Biochemist: The target is a nucleotidyltransferase family protein from Parabacteroides: MYIQQAIRKDVNRFTTICREHGIKTLYAFGSSVTDQFNPETSDIDLLVEMEDMEPMERGEKLLSLWDKLEAFFHRKVDLLTQKATTNPFLLQSINVTKLLLYDNQRKKVLI

The starting nanobody, numbered sequentially along its chain, is: QVQLQESGGGLVQAGGSLRLSCAASERAFSSYAVGWFRQGPGKEREFAAAISRDGGRTYYADSVKGRFTISRDNDKNTVYLQMNSLKPDDTAVYYCAAGVLLGSLTARYPDLYDYWGQGTQVTVSS

Predicted structure:
Amino acid sequence: MYIQQAIRKDVNRFTTICREHGIKTLYAFGSSVTDQFNPETSDIDLLVEMEDMEPMERGEKLLSLWDKLEAFFHRKVDLLTQKATTNPFLLQSINVTKLLLYDNQRKKVLI
Amino acid sequence: QVQLQESGGGLVQAGGSLRLSCAASERAFSSYAVGWFRQGPGKEREFAAAISRDGGRTYYADSVKGRFTISRDNDKNTVYLQMNSLKPDDTAVYYCAAGVLLGSLTARYPDLYDYWGQGTQVTVSS
């Protein structure tokens, strides 16, 4: 799976990104967790749950996280929040394929 | 709270052009991405185009790619949609919306935008 191999190449950097941005969980979903992923053209689809924080801080951390994840994967990232789960087509896509990448309670990458 | 106002709609002949504007009075408008959506007669609201808060990323529906251009002027708190080579199928109410853009999925789904304008009618006659 592409996303697991990409993270394993620099687990420490990926873990640092996750810890620095106040996230509870990070999931991958969609083509990034299937064998249909094209390393040259495919985007990375992610779902993040953020820790409680002030709205302005939350917004700035989301944009920073998005930027750092695109830099880490060297490609476009779609970073969704829980707001996306109110759309039934997005929720179905997420639930069919989601893979847990990071969990703050364990303070580590889970792949 | 962001209040959005569309303008520039109207009646135009096929092959013609229109420029829509989406404006807000709040300085915070430059902190939002902006999307344009349209709803034709008897149709669902569909994505047309979107632009990131700094203008560095743009997204287009396949049906308008090459004909429509989205741009923004943050000094004027305004986003523009230049619509060229208009077709009767482009007839719709056009809505602008503001929200947080974290990639192409967030740009394309109306549910993910926080604030909406009232819409402006575009009618393309044959």

Structural biologist: Every structure and every change in binding here is computed, not measured.

Biochemist: The first candidate is Gly103Tyr, in CDR3. Which way does binding move?

Structural biologist: Sharply downward, by prediction. Gly103 sits lightly against the target's Trp66, Val77 and Asp78, and with tyrosine there the nanobody cannot be placed reliably. A large ring probably has no room where the loop runs so close to the target.

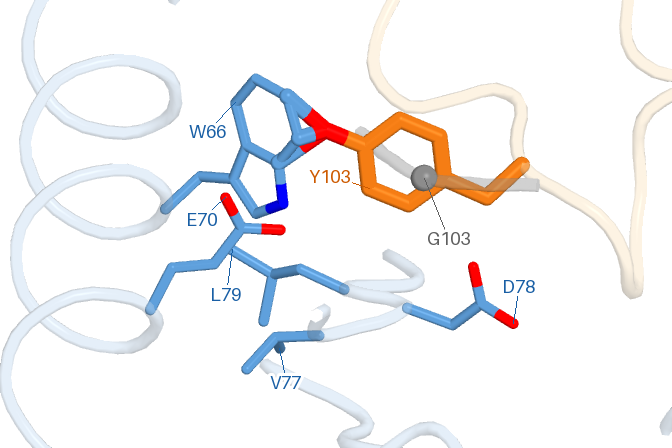
Gly103Tyr near target Trp66, Val77 and Asp78, with the old side chain gray, the new one orange and target residues blue. These views use one predicted model apiece and draw its polar contacts as dashes; the discussion ignores those that don't recur across predictions.

Biochemist: Leu112Val, also in CDR3: better, worse or a tie?

Structural biologist: Predicted to be much worse. Leu112 rests against target Lys83 and Ala84, whereas the valine variant has no dependable binding geometry. Valine is still hydrophobic, but may be too short to reach that helix.

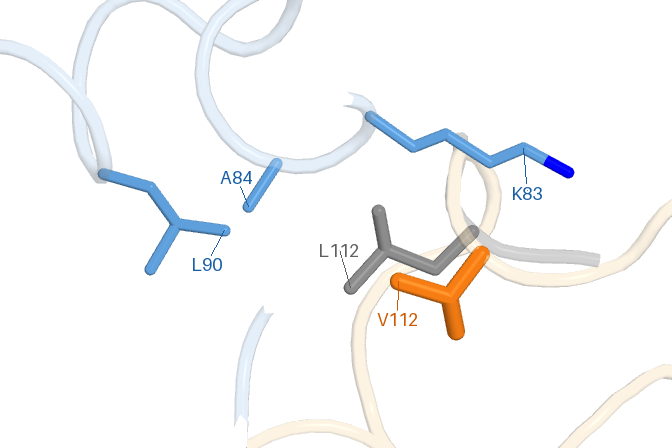
Leu112Val laid onto the earlier design's pose, with target Lys83, Ala84 and Leu90.

Biochemist: Would you expect Ser31Leu, in CDR1, to destabilise the complex?

Structural biologist: No, predicted stability stays about the same. Neither side chain makes a lasting contact with the target, although the nanobody's Asp111 gains some packing against target Asn87. The starting design remains the running best.

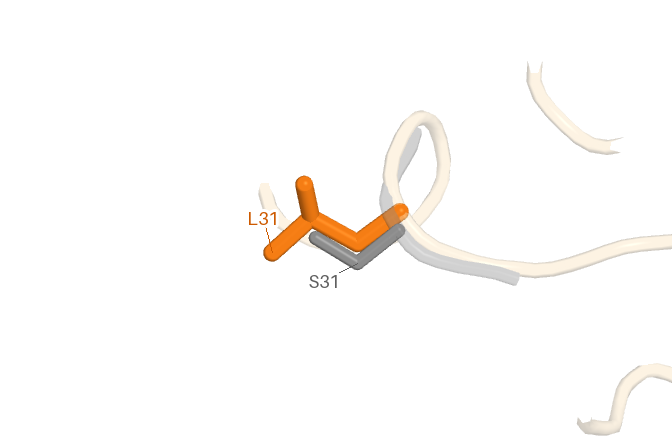
Ser31Leu, with no target residue close enough to be drawn.

Biochemist: True or false: Leu101Tyr/Asp111Leu, both in CDR3, makes a weaker binder.

Structural biologist: True, far weaker in the prediction. Leu101 grazes target Leu63 and Trp66, and Asp111 hydrogen-bonds to target Asn87. Leucine's side chain cannot make that bond, and tyrosine adds bulk, but the modelled complex is too uncertain to blame either.

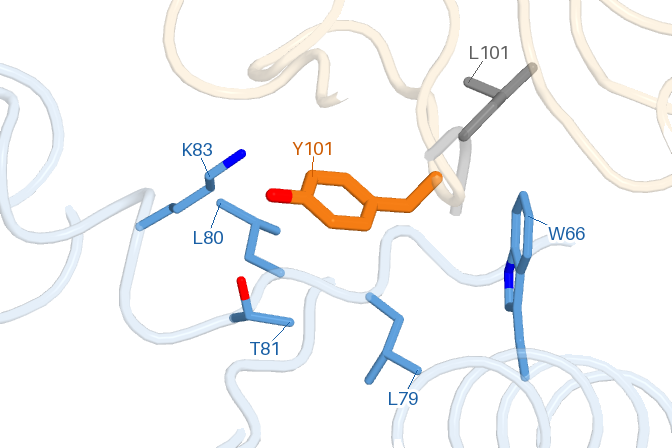
Leu101Tyr with target Trp66, Leu79 and Thr81.

Biochemist: What's Thr106Ser, in CDR3, likely to do to binding?

Structural biologist: Likely next to nothing. Threonine brushes target Leu79 and Leu80, and serine brushes Asp78 and Leu80. The missing methyl group seems to contribute little, and the running best is unchanged.

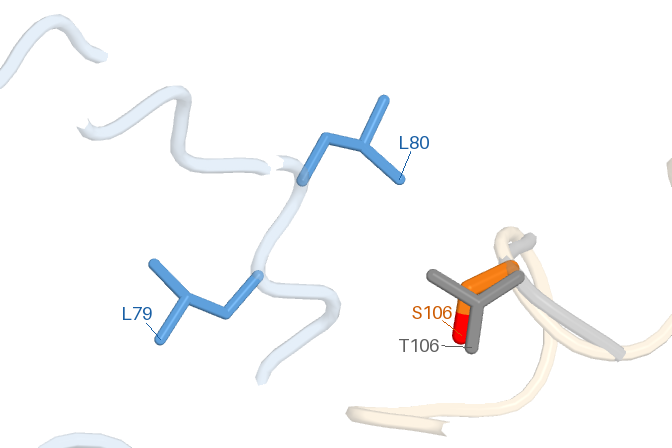
Thr106Ser beside target Leu79 and Leu80.

Biochemist: In which direction does Ser104Asp, in CDR3, take binding?

Structural biologist: Upward: predicted binding improves, and this becomes the running best. Ser104 hydrogen-bonds to target Asp78 through both backbone and side chain, while aspartate keeps only the backbone bond. The contacts don't explain the gain, especially as it puts one acid near another.

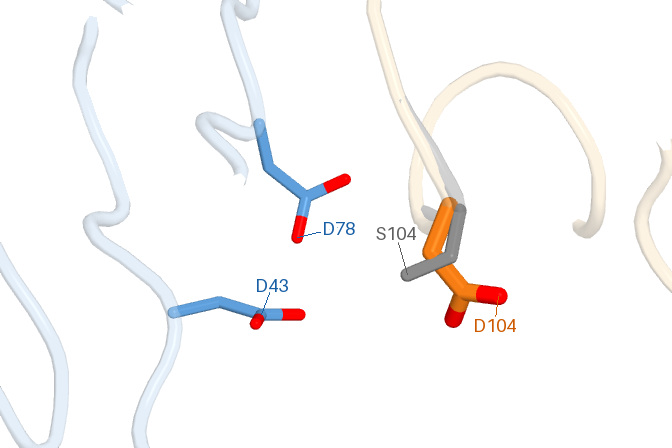
Ser104Asp with target Asp43 and Asp78.

Biochemist: How would you tag Asp54Ser/Leu101Asn/Asp104Ser?

Structural biologist: Much worse, as modelled. Position 54, in CDR2, stays clear of the target. Asn101 trades leucine's light touch on target Leu63 and Trp66 for packing against Leu62, and Ser104 bonds to Asp78 by its side chain instead of its backbone. Despite gains further along CDR3, the nanobody's Leu102 loses target Leu62 and Leu63, and its Arg53 loses a salt bridge to Glu60. Undoing Ser104Asp probably costs something, as may a polar residue beside a hydrophobic patch.

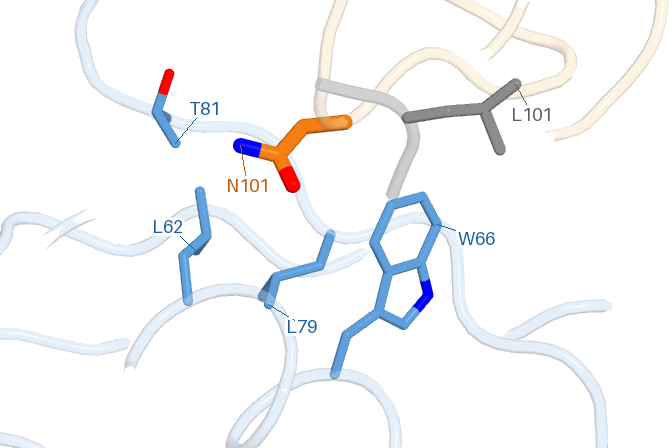
Leu101Asn with target Leu62, Trp66, Leu79 and Thr81.

Biochemist: Should Leu112Tyr destabilise the complex?

Structural biologist: Yes, it is predicted to be less stable. Tyrosine keeps target Lys83, swaps Ala84 for Leu80 and hydrogen-bonds to the backbone of Thr81, but the neighbouring Asp111 loses its bond to target Asn87. With valine also unfavorable, I infer that leucine's size and shape suit this spot.

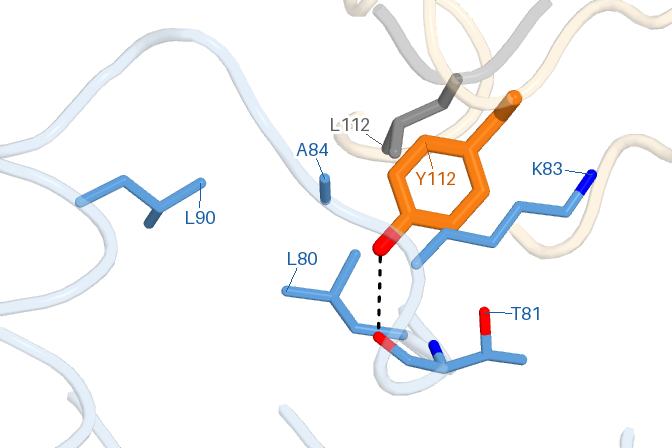
Leu112Tyr among target Leu80, Thr81, Lys83 and Ala84.

Biochemist: True or false: Asp104Asn/Leu105Val/Tyr109Asp, all in CDR3, weakens binding.

Structural biologist: True, the predicted loss is large, and no trustworthy complex emerges. In the running best, the backbones of Asp104 and Leu105 bond to target Asp78. Leu105 also lies against target Phe29 and Leu80, and Tyr109 against Asn87 and Leu90. Shrinking one hydrophobic side chain and charging another could strip that patch, though the mutations aren't separable.

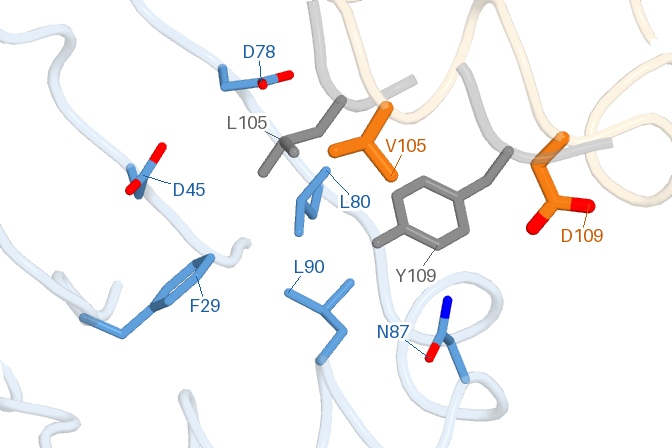
Leu105Val and Tyr109Asp with target Phe29, Asp78, Leu80, Asn87 and Leu90.

Biochemist: What would Leu102Lys/Thr106Ser, in CDR3, do?

Structural biologist: Likely diminish binding a great deal. Leu102 nestles among target Leu62, Leu63, Trp66 and Leu79, with backbone hydrogen bonds to the last two. Lysine keeps all this except Leu63, while Ser106 only skims Leu80. Since Thr106Ser alone was neutral earlier, I suspect the cost of burying a charge among hydrophobic residues.

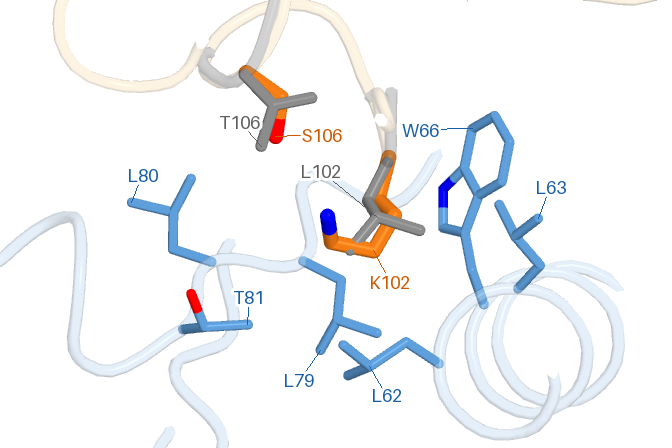
Leu102Lys and Thr106Ser with target Leu62, Leu63, Trp66, Leu79 and Leu80.

Biochemist: Which way does binding go with Arg53Tyr/Arg57Lys/Val100Ile, spanning CDR2 and CDR3?

Structural biologist: Upward in the prediction, so all three are carried forward. Tyr53 gives up arginine's salt bridge to target Glu60, keeps Leu63, and adds packing against Trp66 and a hydrogen bond to Asp67. Lys57 preserves the Trp66 contact and the Glu70 salt bridge. Ile100 leaves target Leu63 and just reaches Gly59. The nanobody's Ser52 also meets Trp66, though its Leu102 loses Leu63 and the bond to Trp66. Fuller cover of that tryptophan may help, but no mutation is isolated.

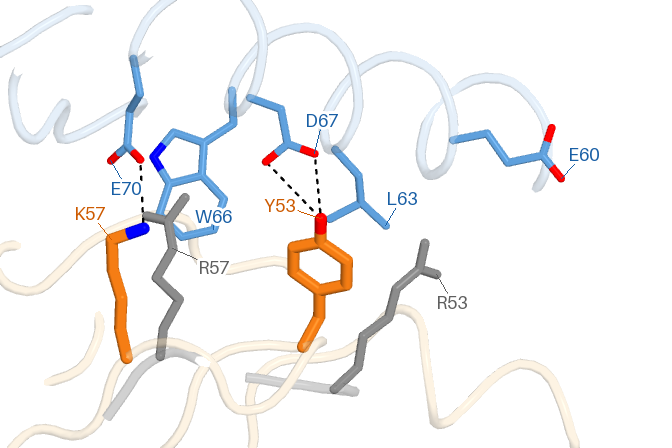
Arg53Tyr and Arg57Lys with target Glu60, Leu63, Trp66, Asp67 and Glu70.

Biochemist: Is Leu102Phe/Asp111Tyr better, worse or a tie?

Structural biologist: Far worse, by prediction. Phe102 keeps leucine's contacts and adds target Leu63. Tyr111 still touches target Asn87, but hydrogen-bonds to the backbone of Ala84 instead. Meanwhile the nanobody's Leu105 loses target Leu90, Tyr109 loses Asn87, and Leu112 loses a backbone bond to Lys83. The bigger rings may be displacing the rest of CDR3.

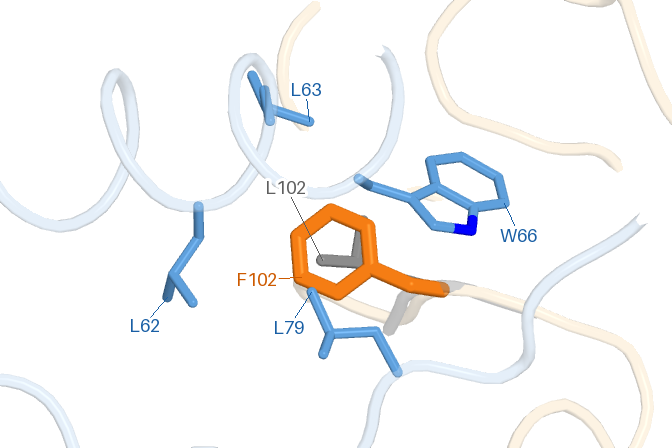
Leu102Phe with target Leu62, Leu63, Trp66 and Leu79.

Biochemist: Would you expect Asp111Asn to destabilise the complex?

Structural biologist: Yes, and heavily, in the model. Aspartate hydrogen-bonds to target Asn87 and sits snugly against it. Asparagine loses the packing, but bonds to both Thr86 and Asn87. As the two are similar in size, the negative charge may be what matters, though the contacts don't show why.

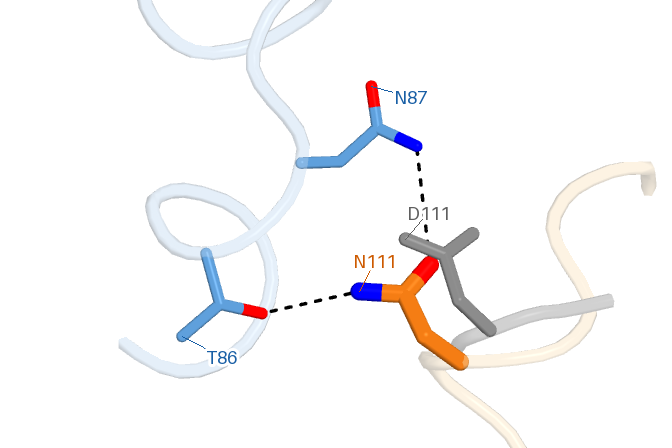
Asp111Asn with target Thr86 and Asn87.

Biochemist: True or false: Gly103Ser makes a weaker binder.

Structural biologist: True, it is computed to be much weaker. Serine presses against target Asp78, which glycine only grazes. In CDR2, Ser52 and Lys57 come off target Trp66, Tyr53 loses its bond to Asp67, and Lys57 nears the like-charged target Lys76. Even a small side chain here seems to shift the whole nanobody.

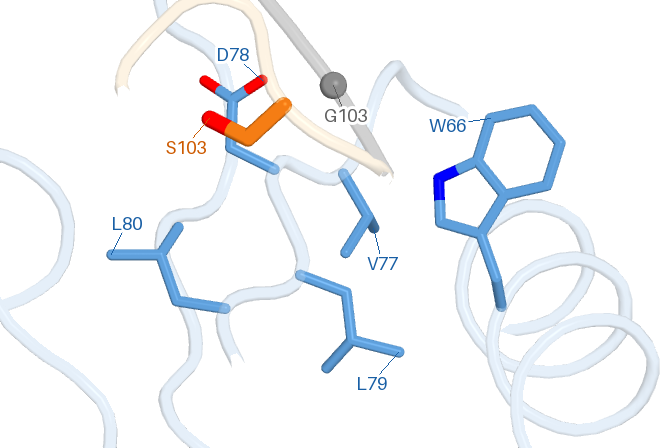
Gly103Ser with target Trp66, Val77 and Asp78.

Biochemist: What's Ser31Asn/Tyr53Arg/Leu102Tyr likely to do?

Structural biologist: Likely cut binding sharply. Asn31 loses serine's faint contact with target Leu63. Arg53 keeps Leu63 but gives up Trp66 and Asp67, and the nanobody's Ser52 also leaves Trp66. Tyr102 retains leucine's contacts and adds Leu63. Uncovering the tryptophan and crowding position 102 are both plausible causes.

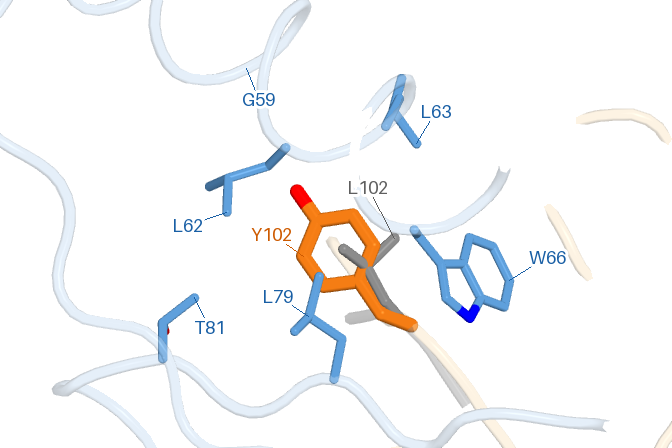
Leu102Tyr with target Leu62, Leu63, Trp66 and Leu79.

Biochemist: What is the direction for Ser31Leu/Thr106Ser?

Structural biologist: Upward: modelled binding improves, making this the running best. Leu31 settles against target Met56 and Leu63, where serine hardly reached Leu63, and the nanobody's Ala28 joins it on Met56. Ser106 loosens its contact with target Leu80, and Leu112 loses its backbone bond to Lys83. Each mutation was neutral in the starting design, so the intervening changes may have brought CDR1 within reach of a hydrophobic patch. Neither is tested alone in this background.

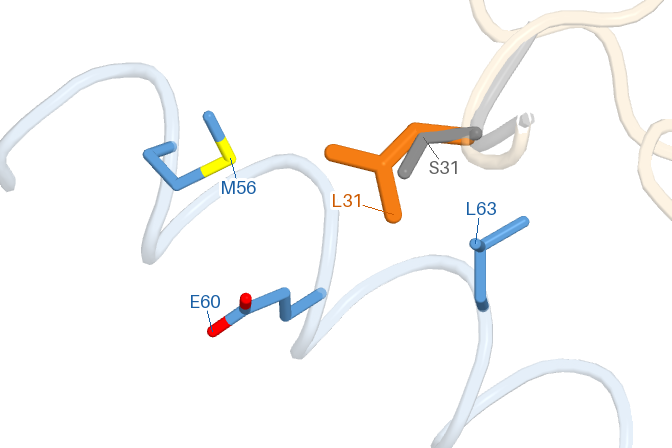
Ser31Leu with target Met56, Glu60 and Leu63.

Biochemist: How do you tag Leu102Val/Gly103Ser?

Structural biologist: Much worse, as predicted binding goes. Val102 swaps target Leu62 for Leu63 and gains a backbone bond to Trp66, while Ser103 touches and hydrogen-bonds to Asp78. Yet the nanobody's Ser52 and Tyr53 both lose Trp66. Gly103Ser was already costly alone, so valine's share is unclear.

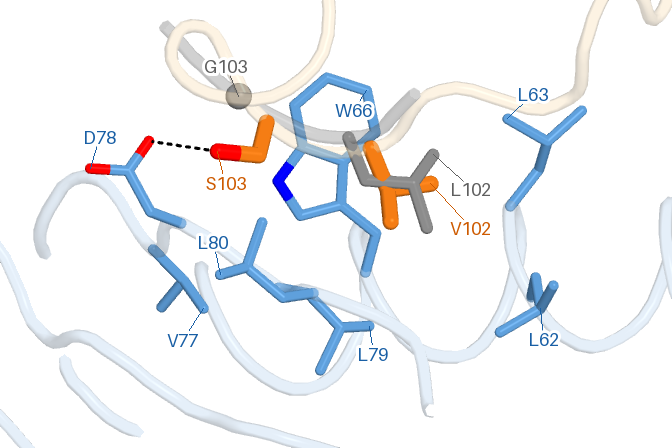
Leu102Val and Gly103Ser with target Leu62, Leu63, Trp66, Asp78 and Leu79.

Biochemist: Would Tyr53Trp/Leu102Phe/Tyr109Leu destabilise the complex?

Structural biologist: Yes, a large destabilisation is expected. Trp53 still covers target Leu63 and Trp66 but, lacking the hydroxyl, drops the bond to Asp67. Phe102 adds Leu63, and Leu109 keeps Leu90 without Asn87. The nanobody's Ile100 also loses target Leu62, and Asp111 its packing with Asn87. A ring at 102 again accompanies a loss, but never without other mutations.

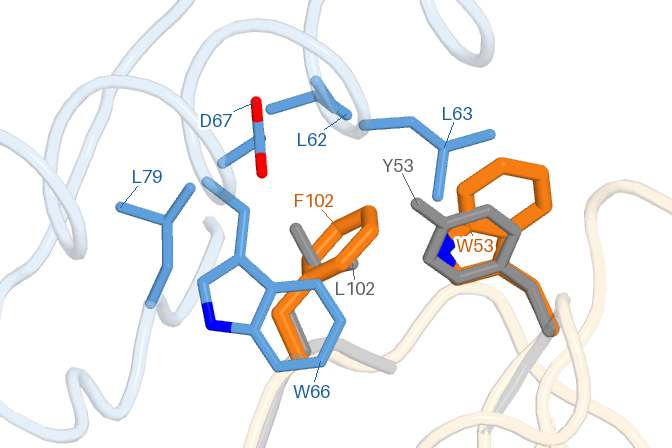
Leu102Phe and Tyr53Trp with target Leu62, Leu63, Trp66, Asp67 and Leu79.

Biochemist: True or false: Tyr109His weakens binding.

Structural biologist: False; predicted binding barely shifts. Histidine stays against target Leu90 and lets go of Asn87, which suggests that this position's contact with Asn87 is dispensable. The running best keeps its tyrosine.

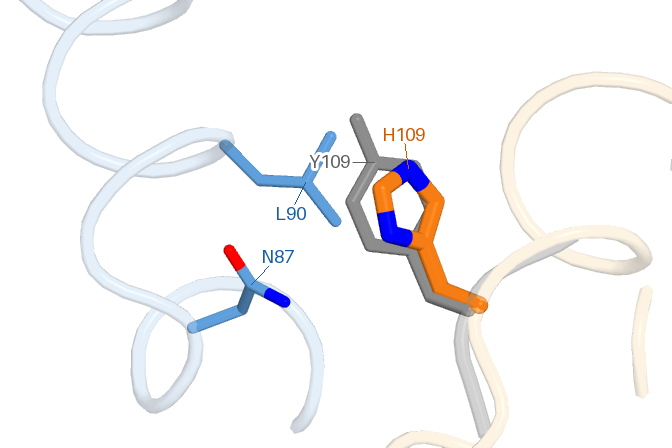
Tyr109His with target Asn87 and Leu90.

Biochemist: Which design is best overall?

Structural biologist: The one carrying Ser31Leu/Arg53Tyr/Arg57Lys/Val100Ile/Ser104Asp/Thr106Ser. It is predicted to bind far better than the start, and its interface is modelled with confidence: QVQLQESGGGLVQAGGSLRLSCAASERAFSLYAVGWFRQGPGKEREFAAAISYDGGKTYYADSVKGRFTISRDNDKNTVYLQMNSLKPDDTAVYYCAAGILLGDLSARYPDLYDYWGQGTQVTVSS

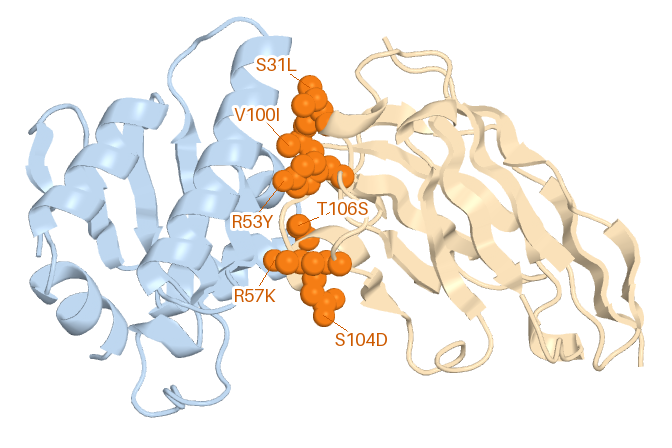
The whole final complex, with the target pale blue, the nanobody pale orange and side chains that differ from the start as orange spheres.

Biochemist: So what does this target want from a binder?

Structural biologist: The predictions favor hydrophobic cover for the target's helical face from Met56 to Trp66, supplied by the nanobody's Leu31, Tyr53, Ile100 and Leu102. Polar partners suit its edge: the Tyr53 hydroxyl for target Asp67, and a positive side chain at 57 for Glu70.

They also favor CDR3 lying close along the target's strand, with the backbones of Leu102, Asp104 and Leu105 bonding to target Leu79 and Asp78. That goes with glycine at 103, aspartate over serine at 104, and Leu105 against target Phe29, Leu80 and Leu90. Further on, they favor leucine at 112 against target Lys83 and Ala84, and aspartate at 111 for Asn87, while the nanobody's Asp114 pairs with Lys83. Position 106 accepts serine or threonine, and 109 tyrosine or histidine.

They argue against adding a side chain at 103, resizing Leu112 or neutralising Asp111. Replacing Leu101 or Leu102 also looks risky, though that rests on combined mutations. An extra contact is not enough, since several candidates gain one locally while losing their hold elsewhere.